# Editing a nanobody against a transposase zinc-ribbon protein

The target was a transposase zinc-ribbon domain-containing protein from Flavobacteriales, possibly just one domain of it.

Target sequence: MIKSDFKSIEEVLKAYPNEQACIEHLEQIRWNGDIKSPFDSSSKVYRCKNNRYRCKNTGKYFNVKTNTIFDNTKLGLQKWFVALYIVDSKQHISSLQLSRDIGITQKSAWLMLQRIRKCFGIESNLSS

Starting nanobody: QVQLQESGGGLVQAGGSLRLSCTYSGQRLLLPGMGWFRQAPGKERETVATIDWRSGSTQYADAVKGRFTISRDNAKDTVYLEMNSLKPEDTAVYYCASIYRISPRTPHYNWGQGTQVTVSS

Modelled complex:
Amino acid sequence: MIKSDFKSIEEVLKAYPNEQACIEHLEQIRWNGDIKSPFDSSSKVYRCKNNRYRCKNTGKYFNVKTNTIFDNTKLGLQKWFVALYIVDSKQHISSLQLSRDIGITQKSAWLMLQRIRKCFGIESNLSS
Amino acid sequence: QVQLQESGGGLVQAGGSLRLSCTYSGQRLLLPGMGWFRQAPGKERETVATIDWRSGSTQYADAVKGRFTISRDNAKDTVYLEMNSLKPEDTAVYYCASIYRISPRTPHYNWGQGTQVTVSS
């Protein structure tokens, strides 16, 4: 899917032109209209301002990034989406090259790659 | 936005064959896999077969190895389940799912509506 839909970084940016578009995409794939608290999946959830939610049973706030590879990131989600495209498109990429490609520090690119690589592949989700 | 359309279910005699199809549409990023799952009456939903969209690597439940084959057509965003040598115990509702891995501990599934497969003796 990812490879078949995008042939360039420009196409990714056209499909996800701002932070809100990225958030909406993540909310669709994570919840598909049925928002669940990452703290208590049985809890009622209140919608708050700025794409935030509150878990009734725990009183804790969350958003679509909570407990994902995007959790607590200060980088815009567009940069993450471009990084995901690049990692999917290339066999190997260094943190230095990624940092140059998306305009972030090498340390940030290294952390980003570590998170992305831990989540690629479906074999780790299956029965032993 | 994310939509899965299953087809190909039906009634078949034991020893027969069916081909299930699942067409994926909607989202363009973060789709590392798809799979077929099944749920027989009174039982929990179980994994039948999965395919990694990037590598094409497949995994199968022991009960279906050698009889079922999962495959993909990336140009059509379609995943197939070829079911051969069907047995009455294969009777179930078969679900297609997209598998998103945006968390290291928990996969996220989007489910199709399901298609009934009934294998008569």

The site combined helical residues, including the target's Ile29, Phe81, Leu84, Asp88 and Phe120, with loops around its N-terminus and Ile69. The nanobody met it mainly through its three binding loops, CDR1, CDR2 and CDR3. Numbering runs sequentially along each chain, without an antibody scheme.

All structures and outcomes here were computed, and experiments might tell a different story. Each mutant was built on, and compared with, the baseline: the best design up to that point.

## 1. Position 102

Changing isoleucine 102 to leucine in CDR3 was predicted to be neutral. Both residues touched the target's Thr68 and made a backbone hydrogen bond with Ile69, while leucine exchanged contact with Phe70 for Arg30. The baseline stayed the same.

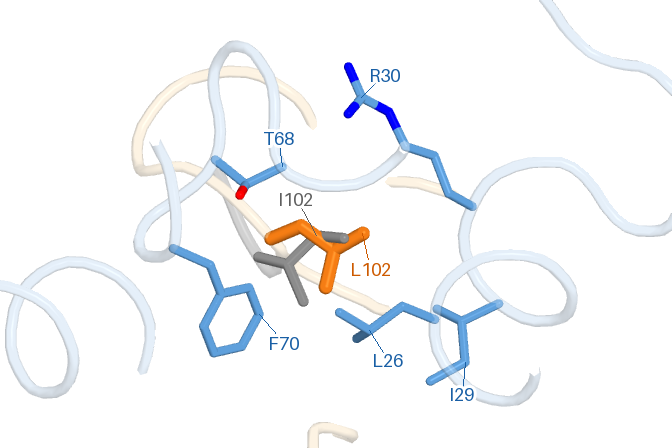
Isoleucine 102 to leucine near target Arg30, Thr68 and Phe70, with the old side chain gray, the new one orange and target residues blue. Only one of the repeated predictions is pictured each time, with dashes for its possible hydrogen bonds; a bond that most other predictions lack is treated as absent in the text.

## 2. Positions 29 and 31

Two CDR1 edits, leucine 29 to valine and leucine 31 to isoleucine, together ranked worse and were dropped. Leu29 had rested against the target's Phe81, while Leu31 only grazed Met1 and Ile2. The shorter valine may have reached Phe81 poorly, but the mutant's pose was uncertain, and neither edit was tested alone.

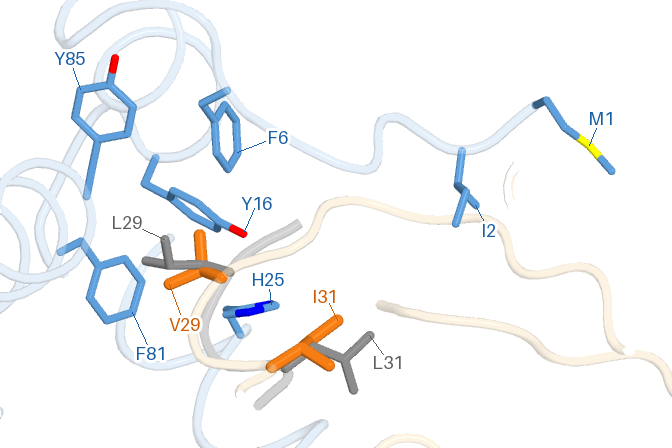
Leucine 29 to valine and leucine 31 to isoleucine, near target Met1, Ile2 and Phe81.

## 3. Position 54

The CDR2 edit arginine 54 to leucine was predicted to be very damaging and was rejected. Arginine had formed a salt bridge with the target's Asp88 and lain against Phe120. Leucine is shorter, branched and uncharged, but without a reliable pose it was unclear which difference mattered.

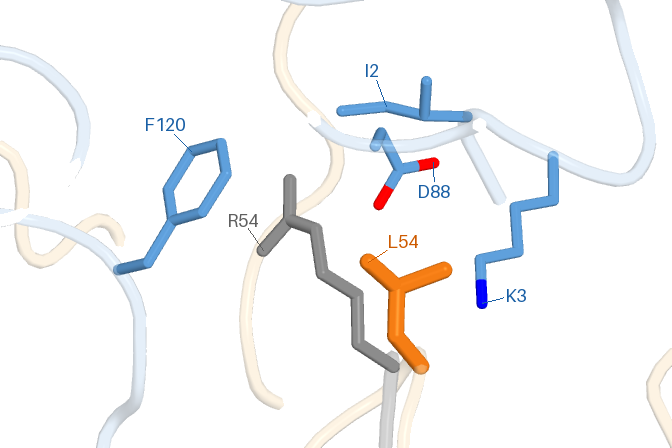
Arginine 54 to leucine, overlaid on the earlier design's pose near target Asp88 and Phe120.

## 4. Position 103

With serine 103 to alanine in CDR3, the ranking hardly moved and the baseline stood. Serine had only brushed the target's Asn67, Thr68 and Cys119, and alanine still brushed the first two. The hydroxyl apparently contributed little.

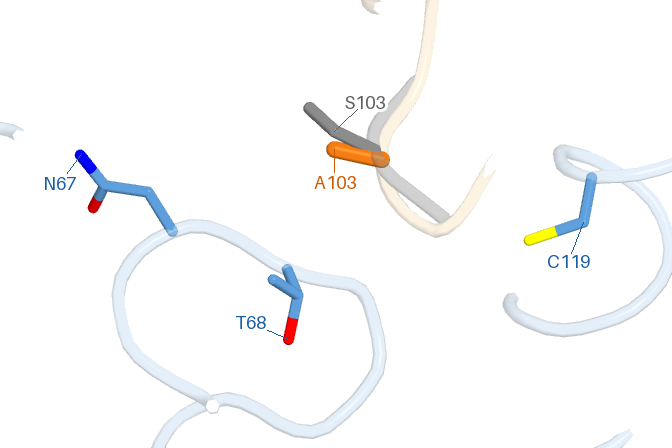
Serine 103 to alanine beside target Asn67, Thr68 and Cys119.

## 5. Positions 51 and 55

Isoleucine 51 to leucine and serine 55 to methionine, both in CDR2, were predicted to be tolerated, without displacing the baseline. The pose shifted, but neither new side chain found a lasting partner, and Ser55's faint contact with the target's Glu123 disappeared.

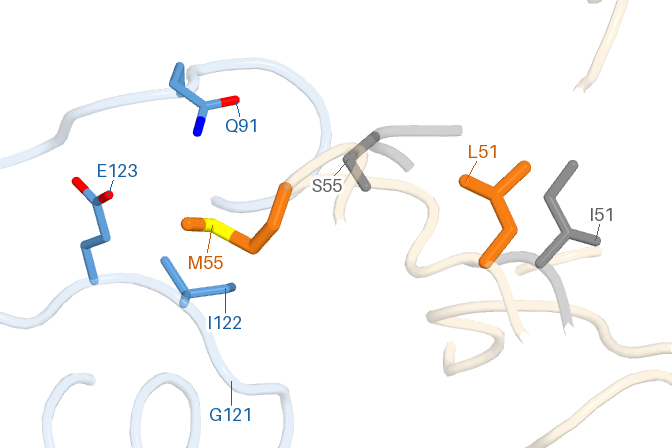
Isoleucine 51 to leucine and serine 55 to methionine, near target Gln91, Ile122 and Glu123.

## 6. Positions 32 and 52

Proline 32 to tyrosine in CDR1, paired with aspartate 52 to arginine in CDR2, was predicted to be advantageous. The pose shifted, and tyrosine settled against the target's Phe120, where proline had made no stable contact. Asp52 had sat near the target's similarly charged Glu123, whereas arginine just grazed Gly121. Added aromatic packing, relief of repulsion or both could explain the gain. Both edits entered the baseline.

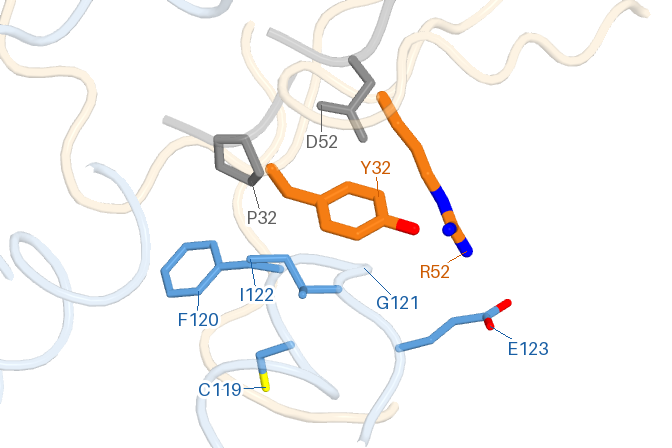
Proline 32 to tyrosine and aspartate 52 to arginine, near target Phe120, Gly121 and Glu123.

## 7. Position 32

Switching tyrosine 32 to phenylalanine ranked about level with the baseline, so tyrosine stayed. Either ring lay against the target's Phe120, suggesting that this CDR1 contact did not need the hydroxyl.

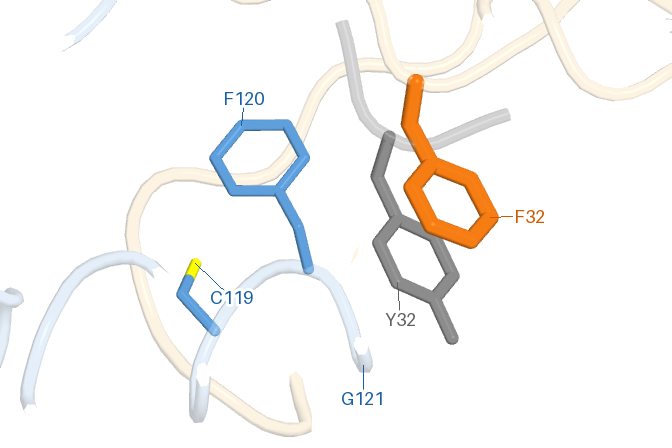
Tyrosine 32 to phenylalanine beside target Phe120.

## 8. Positions 27 and 102

Glutamine 27 to glutamate in CDR1 and isoleucine 102 to phenylalanine in CDR3 were jointly predicted to be neutral, and were not kept. Glutamate retained contact with the target's Phe6 and added His25. Phenylalanine reached the target's Leu26 and Ile29 but gave up Arg30 and Phe70, and the binder's Leu30 left target Leu84. Gains and losses may have cancelled.

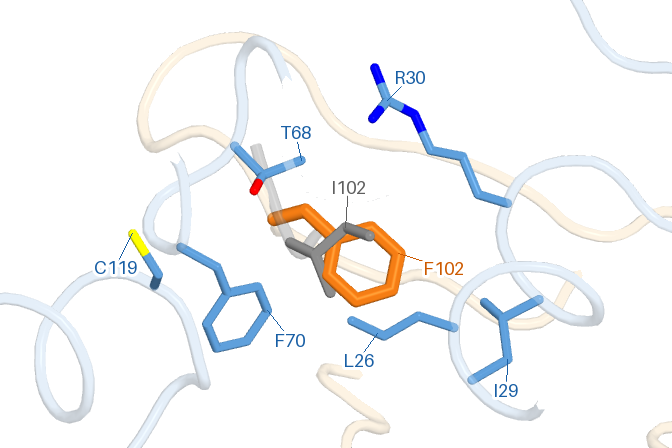
Isoleucine 102 to phenylalanine among target Leu26, Ile29, Arg30 and Phe70.

## 9. Position 102

On the current baseline, isoleucine 102 to leucine ranked better and was adopted. Leucine kept the contacts with the target's Arg30 and Thr68 and the backbone bond to Ile69, while trading Phe70 for Ile29. Elsewhere, the binder's Gln1 gained a hydrogen bond to the backbone of target Gln28. The same edit had been neutral in mutant 1, so its value probably depended on the pose that came with Tyr32 and Arg52.

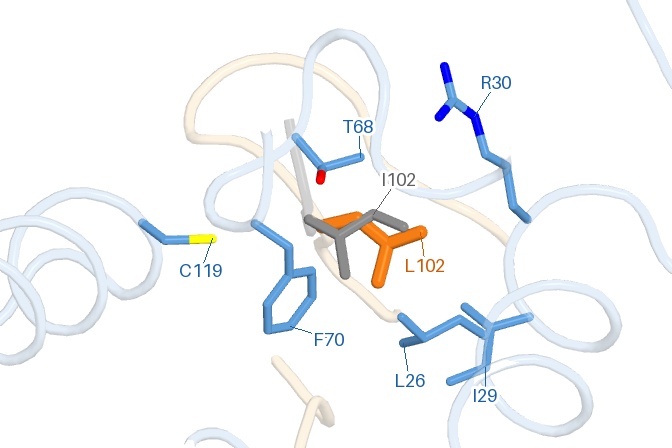
Isoleucine 102 to leucine among target Ile29, Arg30, Thr68 and Phe70.

## 10. Position 30

The CDR1 edit leucine 30 to isoleucine was expected to hurt, and leucine was retained. Isoleucine still touched the target's Ile29 and Phe120, but exchanged Leu84 for His25. The binder's Arg101 also lost its hydrogen bond to the backbone of target Cys119. Branching closer to the main chain may have fitted this hydrophobic patch less well and disturbed CDR3.

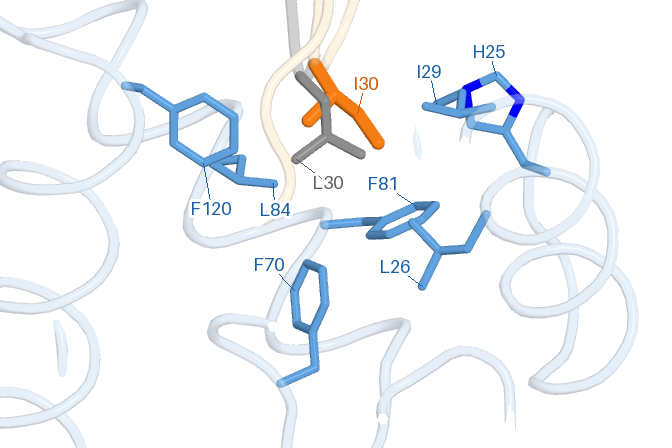
Leucine 30 to isoleucine near target His25, Ile29, Leu84 and Phe120.

## 11. Positions 28 and 54

Combining arginine 28 to asparagine in CDR1 with arginine 54 to methionine in CDR2 was predicted to be tolerated, leaving the baseline unchanged. Salt bridges to the target's Asp5 and Asp88 both vanished. Asparagine instead hydrogen-bonded to the backbone of target Lys3, while methionine lay along Asp88, Phe120 and Ile122 and bonded to Gln91 through its own backbone.

Charge at position 54 was therefore dispensable in this setting. A long, flexible chain might be what leucine lacked in mutant 3, although the backgrounds differed.

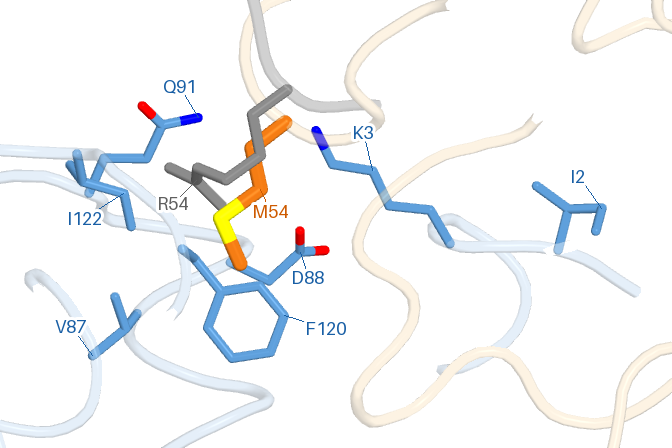
Arginine 54 to methionine near target Asp88, Gln91, Phe120 and Ile122.

## 12. Position 53

Tryptophan 53 to arginine in CDR2 was predicted to be beneficial and joined the baseline. By this stage, tryptophan had no persistent contact with the target. Arginine made a salt bridge with the target's Asp88 and a hydrogen bond to the backbone of Ile2. These polar partners plausibly suited a flexible, positive side chain, enough to outweigh the contacts lost by the binder's Gln1.

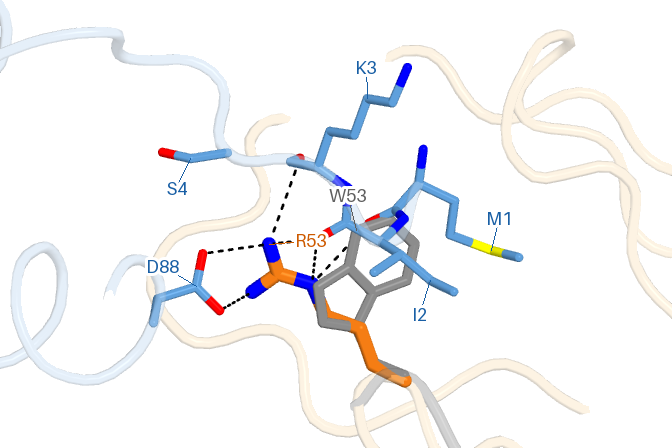
Tryptophan 53 to arginine near target Ile2 and Asp88.

## 13. Position 102

The mutant carrying leucine 102 to glutamate ranked far worse and was discarded. The backbone bond to the target's Ile69 and the contact with Thr68 survived, but packing against Ile29 and Arg30 did not. Despite that nearby arginine, no salt bridge appeared. Placing a charge on this largely nonpolar surface was probably costly.

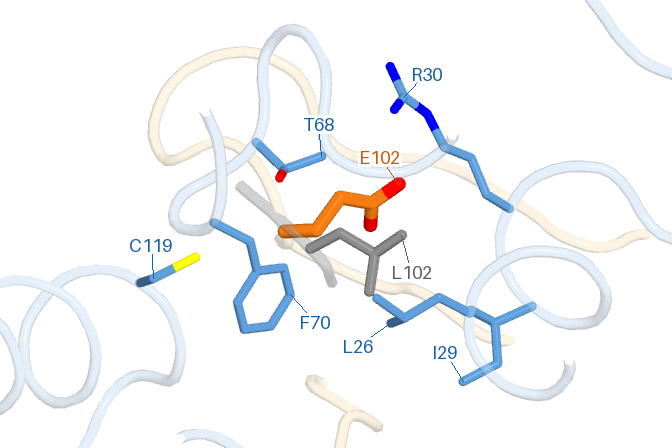
Leucine 102 to glutamate near target Ile29, Arg30 and Thr68.

## 14. Positions 28 and 29

In CDR1, arginine 28 to alanine plus leucine 29 to asparagine was predicted to be strongly deleterious, so neither was kept. Alanine preserved the backbone bond to the target's Asp5 but not the salt bridge. Asparagine touched the target's Phe6, abandoning leucine's contacts with Phe81, Leu84 and Tyr85. Since mutant 11 had tolerated losing Arg28, the lost hydrophobic packing was the likelier cause, though the edits were not separated.

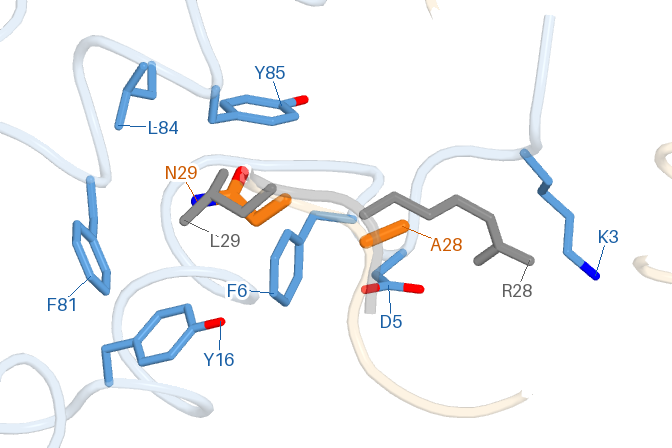
Arginine 28 to alanine and leucine 29 to asparagine, near target Asp5, Phe81, Leu84 and Tyr85.

## 15. Position 101

Arginine 101 to leucine in CDR3 was expected to hurt badly, and the baseline held. Leucine lay against the target's Cys119 and Phe120, but its side chain could not replace arginine's hydrogen bond to the Cys119 backbone. The binder's Leu30 also lost contact with target Phe120. Arginine's bond may have helped hold the surrounding interface in place.

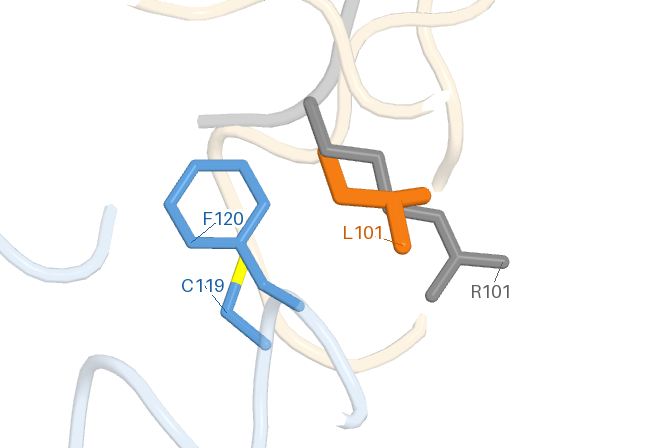
Arginine 101 to leucine beside target Cys119 and Phe120.

## 16. Positions 33 and 105

Glycine 33 to alanine in CDR1, together with arginine 105 to tyrosine in CDR3, ranked better, and both were carried forward. Tyrosine hydrogen-bonded to the target's Lys118, a more natural partner for it than for the positive arginine, which had made no steady contact. Like glycine, alanine stayed clear of the target, though it may have stiffened the loop. Either edit could have contributed, and the gain came despite the binder's Arg28 losing its salt bridge to target Asp5.

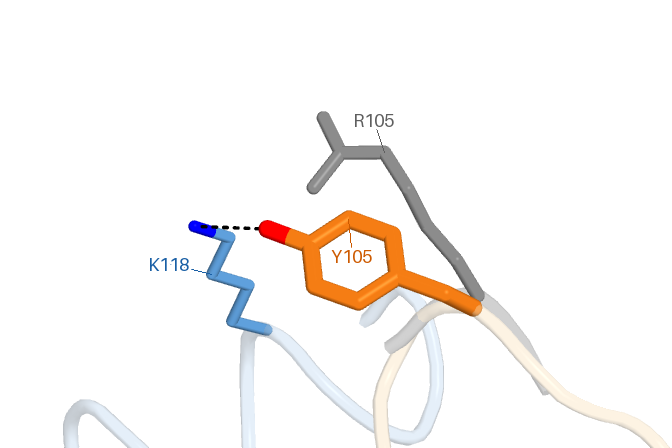
Arginine 105 to tyrosine beside target Lys118.

## What this target wants

The best design was mutant 16, carrying Tyr32, Ala33, Arg52, Arg53, Leu102 and Tyr105. It ranked far better than the start, with a confidently predicted interface.

Final nanobody: QVQLQESGGGLVQAGGSLRLSCTYSGQRLLLYAMGWFRQAPGKERETVATIRRRSGSTQYADAVKGRFTISRDNAKDTVYLEMNSLKPEDTAVYYCASIYRLSPYTPHYNWGQGTQVTVSS

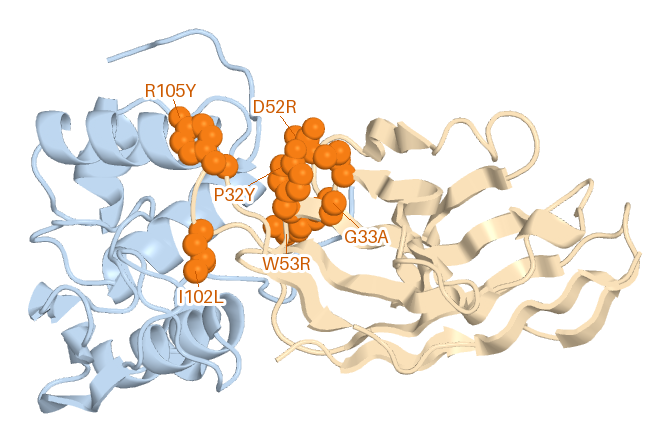
The final complex, with the target pale blue, the binder pale orange and side chains that differ from the start as orange spheres.

The predictions favored a hydrophobic CDR1, with leucines at 29 and 30 covering the target's Phe81, Leu84 and neighboring residues, and an aromatic ring at 32 against its Phe120. In CDR2, they favored arginine at 53 facing target Asp88, and a long side chain at 54, whether arginine or methionine. Arginine at 52, adopted alongside Tyr32, ended up bonding to the backbone of target Phe120.

In CDR3, they favored arginine at 101 for the backbone of target Cys119, and a nonpolar residue at 102, preferably leucine in the later pose, where the main chain paired with target Ile69. Tyrosine at 105, adopted alongside Ala33, supplied a bond to target Lys118.

The predictions argued against glutamate at 102, leucine at 54 or 101, and isoleucine at 30. Paired edits also cautioned against a smaller or polar residue at 29. Even on the hydrophobic parts of this site, side-chain shape appeared to matter alongside polarity.